# Refining a nanobody against a bacterial thioesterase

The nanobody covers a patch of β-strands and adjoining loops on a bacterial thioesterase, where exposed leucines lie among serines and charged side chains. All structures and binding effects described here are computed, and however plausible, none has been measured.

Target sequence: MISYDFHFKVYYKDVDQMGIVYYTRYFEMFEMARTELLNNIGIKVTDVEKNGIFLPVVSASCDYKKTASFEQELLIKTSISTLPKARLNIEYSVHLKKDLSLIASGITRHGFVDKNGKPNKPPAFLLNILNTFFDKDKETI

Starting nanobody: QLQLVESGGGLVQAGGSMRLSCAASRNIIDYIVGWHRQAPGKQRELVAKILSDITVYADSVKGRFTISRDNTKNTVYLQMNSLKVEDTAVYYCAATYQITLKDYWGQGTQVTVSS

The predicted pose of the binder on its target:
């Protein structure tokens, strides 16, 4: 399993008139967090694209548990728990740093397509990188 | 499924120190792990919890207790310093999965602080 911690502070641009983070902002937080996860394991999306494969978001979901407000500090935990076949699935949890309460959770699912939008296999170099982290995470359960 | 085993409890004099350990049966990186305690005749209360490098403490233990984790050993520690008789309790390790909020509990370890 691959996991990465992304730290985020809520700014005025992120909140509605009630001072509460607007629901769509969580998907922007997910995008930032998964980008940093991939970078941390040596995968740049632009390098995948140079190999002729694109990663469109096929579906995205977010479950909202509690509100977040201006100037609060959030921890966004992002993980990849399965090797991709047709899809790369990424999971997210958003926690308030002050008390670790769960603010939101989510999933994004990404396809692999060529420049014409046709389904394609995950690039071998991507699978090779991902495999190194799953081998290190072998579970005894 | 997830099993938690506490160790390190026992008898200690007031003003002394003690370290509790919570060993998990598997990787706990995606769990909120914490310590709760229950004194005789009292309700169970949170002592400390940790997720990643973020820690939260009950006011009664701030500055005296430190929670930490070693992900390579799947273990969470509670360092208890400047112990008081009021810290006497059974200490429980608990883990909460971050997405489902399902709780797992250890069996508890007795800590007794004598004057």
């Amino acid at each position: 399993m691959i996991s990465y911690d992304f730290h985020f502070k809520v700014y005025y641009k992120d909140v509605d008139q009630m001072g509460i983070v607007y629901y769509t902002r969580y998907f922007e937080m997910f995008e930032m967090a998964r980008t940093e996860l991939l970078n941390n394991i040596g995968i740049k999306v632009t390098d995948v694209e140079k190999n002729g494969i694109f990663l469109p978001v096929v579906s995205a979901s977010c479950d909202y548990k509690k509100t977040a407000s201006f100037e609060q500090e959030l921890l966004i935990k992002t993980s990849i728990s399965t090797l991709p076949k047709a899809r790369l699935n990424i999971e997210y949890s958003v926690h308030l740093k002050k008390d670790l309460s769960l603010i939101a959770s989510g999933i994004t699912r990404h396809g692999f397509v060529d420049k014409n939008g046709k389904p394609n296999k995950p690039p071998a170099f991507l699978l090779n990188i991902l495999n190194t982290f799953f081998d290190k995470d072998k579970e005894t359960i | 499924q997830l099993q938690l085993v506490e160790s390190g409890g026992g008898l200690v004099q007031a003003g002394g120190s003690m370290r509790l350990s919570c060993a998990a049966s598997r990787n706990i990186i995606d769990y909120i792990v914490g310590w709760h305690r229950q004194a005789p005749g009292k309700q169970r209360e949170l002592v400390a919890k940790i997720l990643s490098d973020i820690t939260v403490y009950a006011d009664s233990v701030k500055g005296r207790f430190t929670i930490s984790r070693d992900n390579t050993k799947n273990t969470v520690y509670l360092q208890m310093n400047s112990l008081k008789v009021e810290d006497t309790a059974v200490y429980y390790c608990a883990a909460t999965y971050q997405i489902t909020l399902k709780d797992y509990w250890g069996q508890g370890t007795q800590v007794t602080v004598s004057s």

Residues are numbered sequentially along each chain, not by an antibody scheme. Each variant is compared with the parent sequence, the best design up to that point.

## I32M and V56R

Together, I32M and V56R seem to hurt predicted binding badly. In the parent, binder Ile32 in CDR1 grazes target His95 and Leu100, while Val56 in CDR2 rests against target Asp99 and Leu100. The variant cannot be placed reliably on the target. A long, charged arginine may suit valine's compact site poorly, even beside an aspartate, but neither edit is isolated.

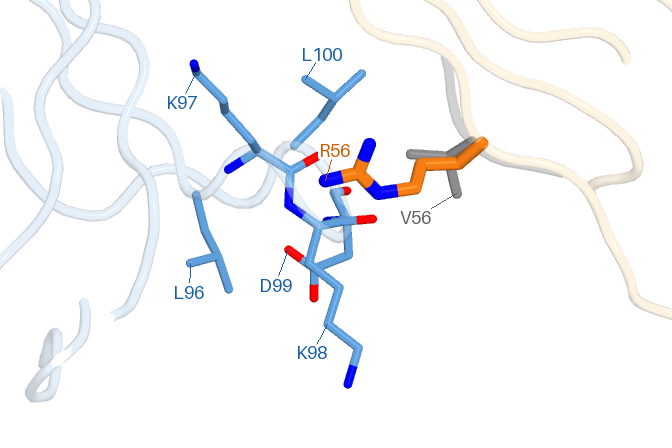
V56R laid onto the parent's pose near target Asp99 and Leu100, with the old side chain gray, the new one orange and target residues blue. Only one of the repeated predictions is pictured each time, with dashes for its possible hydrogen bonds; the text goes by what most predictions agree on, which may be fewer bonds.

## D30H, L51F and S52T

With D30H, L51F and S52T, the nanobody is predicted to be a much worse binder. Binder Asp30 originally touches target Met1, Leu51 nestles among target Leu75, Lys77, His95 and Leu100, and Ser52 hydrogen-bonds to target Asp5 and Lys77. No dependable arrangement emerges afterward. Phenylalanine may crowd the leucine's site, although all three edits add bulk.

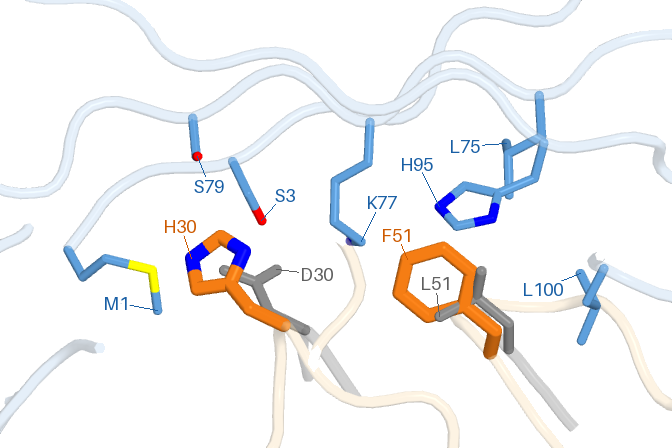
L51F and D30H, with target Met1, Leu75, Lys77, His95 and Leu100.

## K49R and S52D

The computed effect of K49R and S52D on binding is a large reduction. In the parent, binder Lys49 hydrogen-bonds to the backbone of target Asp99 and leans on Leu100. The variant's contacts are uncertain, but an aspartate replacing binder Ser52 would bring negative charge beside target Asp5, so repulsion is a plausible cause.

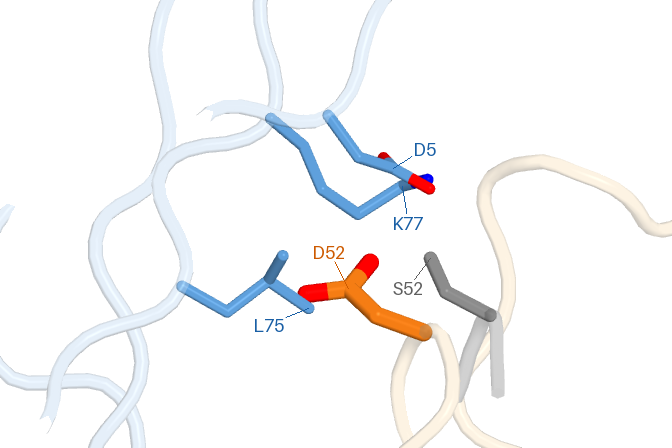
S52D laid onto the parent's pose beside target Asp5, Leu75 and Lys77.

## D30L and S52H

When D30L and S52H enter the parent sequence, modelled binding declines sharply. The variant has no convincing placement. Histidine may be too large to reproduce the serine's hydrogen bonds to target Asp5 and Lys77, though the leucine near target Met1 could also contribute.

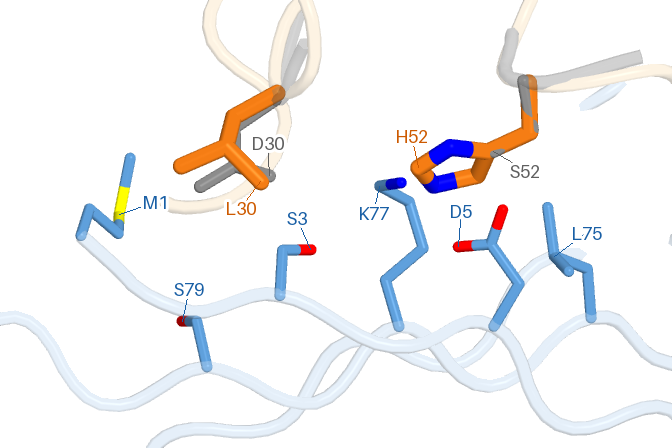
D30L and S52H laid onto the parent's pose near target Met1, Asp5 and Lys77.

## I50Y and V56Q

Introduce I50Y and V56Q, and you get a steep decline in predicted binding. Binder Ile50 only brushes target Leu100 in the parent, and the new contacts cannot be trusted. Tyrosine might distort CDR2, or glutamine might cover target Leu100 less well than the nonpolar valine. The starting design remains the parent.

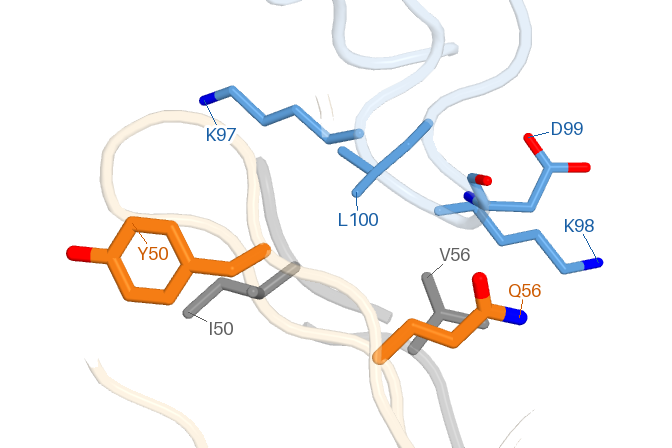
V56Q and I50Y beside target Lys97, Lys98, Asp99 and Leu100.

## D30N and Q98T

D30N and Q98T seem to help predicted binding. Binder Asn30 keeps the contact with target Met1, adds one with Lys77 and hydrogen-bonds to Ser79. Its amide can donate as well as accept hydrogen bonds, which may suit this polar surface.

In CDR3, Thr98 trades the glutamine's contacts with target Lys77 and Ser93 for one with His95, and binder Ile32 now settles against target Leu100. Neither edit can take sole credit, and both are carried forward.

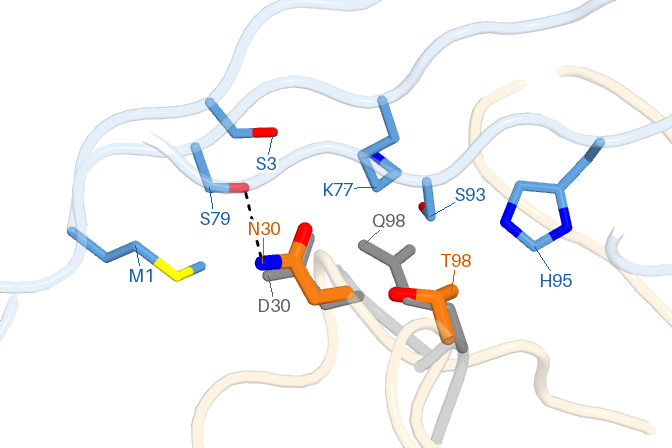
D30N and Q98T, with target Met1, Lys77, Ser79, Ser93 and His95.

## D53N and I54L

D53N with I54L is predicted to be a roughly neutral change. The nanobody sits differently, however. Binder Ile54 lies against target Leu75, Lys97 and Leu100, whereas Leu54 meets target Ile2 and Phe133. Binder position 53 shifts its faint contact from target His7 to Asn40. With the whole pose changed, these contacts say little about either side chain, and the parent is kept.

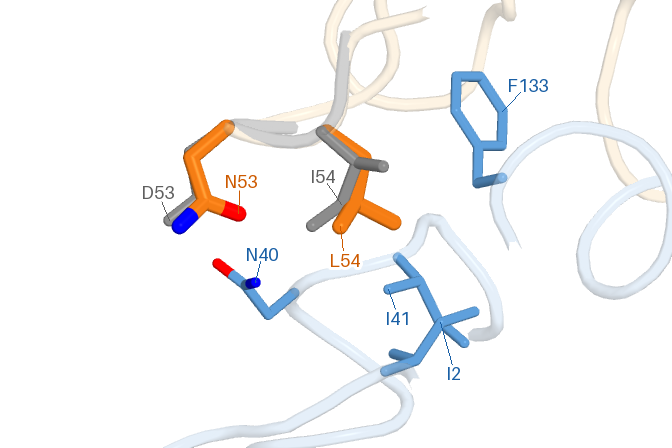
I54L and D53N, with the parent laid onto the new pose near target Ile2, Asn40 and Phe133.

## I32M and I99F

The effect of I32M and I99F on computed binding is a large improvement. Binder Ile99 contacts only target Glu91, but Phe99 spreads across Lys77, Ser79, Glu91, Tyr92 and Ser93. Binder Met32 rests on target Leu100, as isoleucine does. A broad, flat ring covering the strands is therefore the likelier explanation, though it is not tested alone. Both edits join the parent sequence.

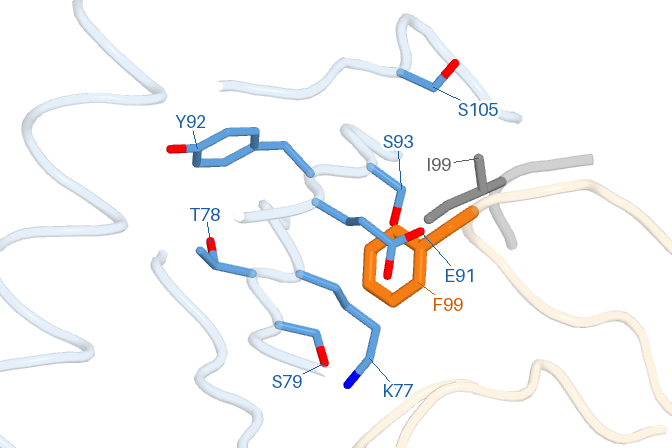
I99F, with target Lys77, Ser79, Glu91, Tyr92 and Ser93.

## I29Q, V56R and T98Y

When I29Q, V56R and T98Y are introduced, predicted binding falls steeply. In the parent, binder Ile29 touches target Ser3 and makes a backbone hydrogen bond to Lys77, while Thr98 meets target His95. The variant finds no reliable pose. Tyrosine may be too bulky here, and V56R again appears in a much weaker prediction, which casts suspicion on it.

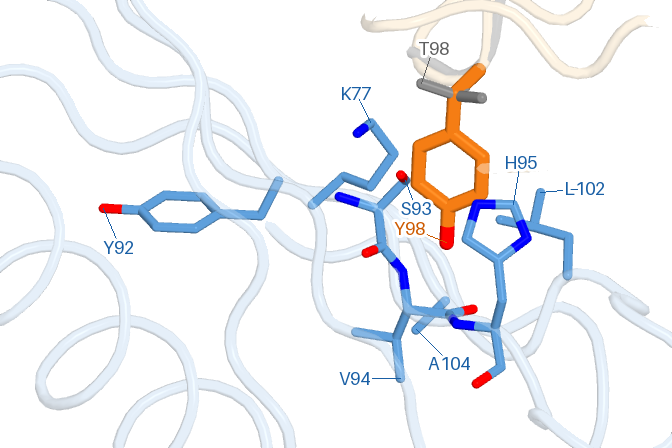
T98Y laid onto the parent's pose near target Ser93, His95 and Leu102.

## I29M, I54V and Y97M

Make the edits I29M, I54V and Y97M, and you get a decline in modelled binding. Binder Met29 preserves the isoleucine's contacts, and position 97 swaps glancing contacts with target Ser81 and Glu91 for one with Met1. The shorter Val54 still reaches target Lys97 and Leu100 but loses Leu75. That missing hydrophobic contact may explain the decline.

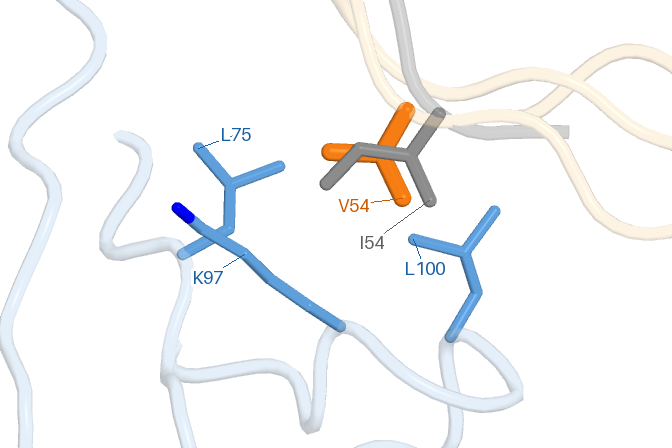
I54V beside target Leu75, Lys97 and Leu100.

## L51G, S52D and Y97F

L51G, S52D and Y97F appear to do great harm to predicted binding. No trustworthy complex results. Glycine removes the side chain that sits among target Leu75, Lys77, His95 and Leu100, and aspartate would again face target Asp5. Either seems a likelier cause than losing the hydroxyl of the binder's peripheral Tyr97.

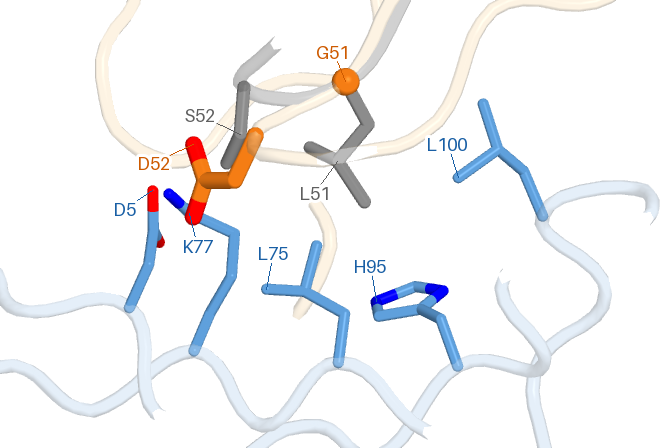
L51G and S52D laid onto the parent's pose near target Asp5, Leu75, Lys77, His95 and Leu100.

## N30H and T98E

N30H with T98E is expected to give a far worse binder. In the current parent, Asn30 hydrogen-bonds to target Ser3 and Ser79, whereas His30 merely leans on target Met1. Binder Glu98 leaves target His95 for a salt bridge with Lys77. Meanwhile, binder Ile29 loses its hold on target Ser3 and Lys77, and binder Phe99 also parts from that lysine. The salt bridge apparently cannot repay these losses, and the parent stays.

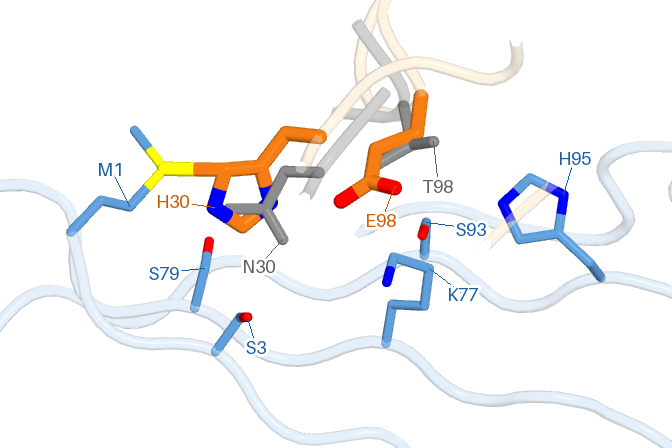
N30H and T98E, with target Met1, Ser3, Lys77, Ser79 and His95.

## I28V, T98E and D103Q

Judged against the parent sequence, the predicted effect of I28V, T98E and D103Q is an improvement in binding. Where Thr98 only touches target His95, Glu98 now lies against both Ser93 and His95 of the target and hydrogen-bonds to each. Binder positions 28 and 103 make no lasting target contact before or after.

Glutamate's reach and hydrogen-bond acceptors probably explain the gain, though indirect effects of the other edits remain possible. This also suggests that N30H, alone or in combination, harmed the previous variant. All three edits are carried forward.

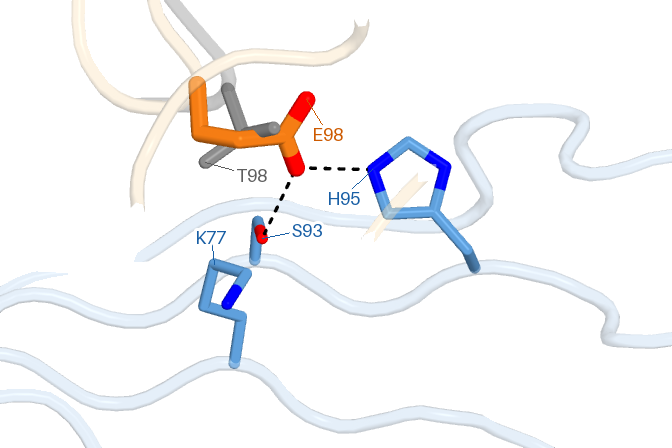
T98E beside target Lys77, Ser93 and His95.

## M32I and E98Q

When M32I and E98Q restore two starting residues, computed binding drops sharply. The variant's placement is unresolved. Glutamine may not sustain the glutamate's hydrogen bonds to target Ser93 and His95, and isoleucine may sit differently on target Leu100. Yet the starting design accommodates both, so contacts do not fully explain a loss this large.

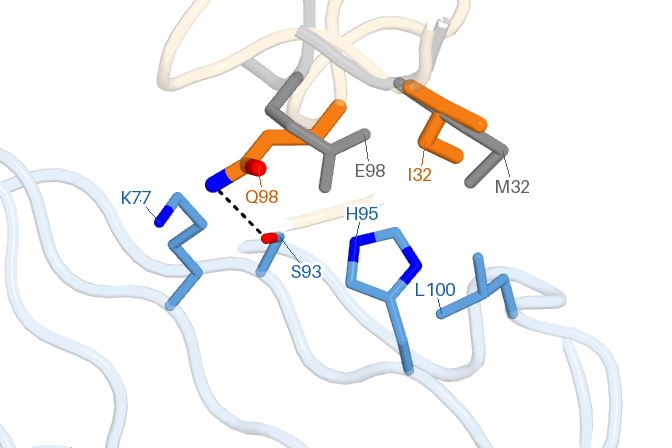
E98Q and M32I, with target Lys77, Ser93, His95 and Leu100.

## I50A, S52T and V56Y

Introduce I50A, S52T and V56Y, and the result is a large decline in predicted binding. Binder Ala50 still skims target Leu100. Thr52 touches target Asp5 but loses the serine's hydrogen bonds to Asp5 and Lys77, while Tyr56 keeps target Asp99 and loses Leu100. Farther away, binder Ile29 separates from target Ser3, and Glu98 from target Ser93. Extra bulk in CDR2 may shift the whole interface, and the edits are dropped.

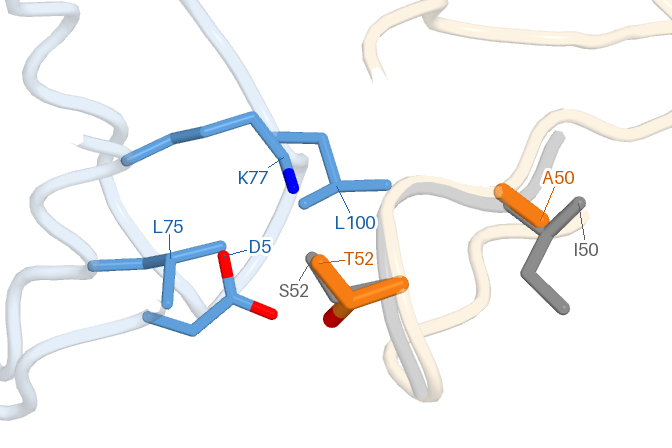
S52T and I50A, with target Asp5, Leu75, Lys77 and Leu100.

## What this target wants

The best design carries I28V, D30N, I32M, Q98E, I99F and D103Q. It is predicted to bind far better than the starting nanobody, with a confidently modelled interface.

Final sequence: QLQLVESGGGLVQAGGSMRLSCAASRNVINYMVGWHRQAPGKQRELVAKILSDITVYADSVKGRFTISRDNTKNTVYLQMNSLKVEDTAVYYCAATYEFTLKQYWGQGTQVTVSS

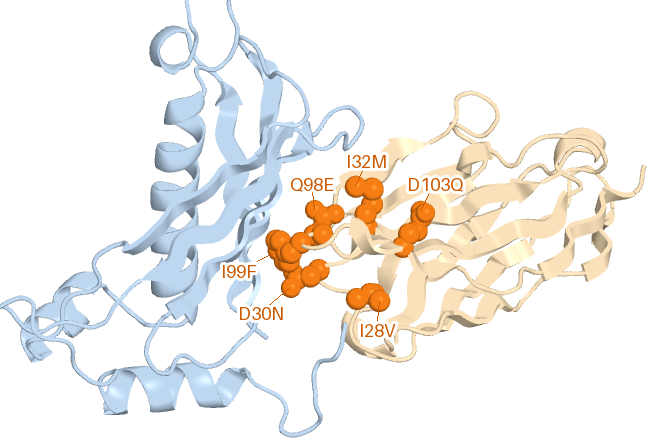
The final complex, with the target pale blue, the binder pale orange and side chains that differ from the start as orange spheres.

The predictions favor keeping the CDR2 contacts intact. Binder Leu51, Ile54 and Val56 supply aliphatic side chains to the patch around target Leu75 and Leu100, joined by Met32 from CDR1. Binder Lys49 bonds to the backbone of target Asp99, and the small Ser52 links target Asp5 and Lys77.

Across the strands, they favor an amide at binder position 30 for target Ser3 and Ser79, a carboxylate at 98 for target Ser93 and His95, and an aromatic ring at 99 over target Lys77, Ser79, Glu91 and Tyr92.

Because the edits come in groups, each preference is an inference. With that caution, the predictions argue against histidine or leucine at binder position 30, glycine or phenylalanine at 51, a shorter side chain at 54, and larger or charged ones at 52 and 56.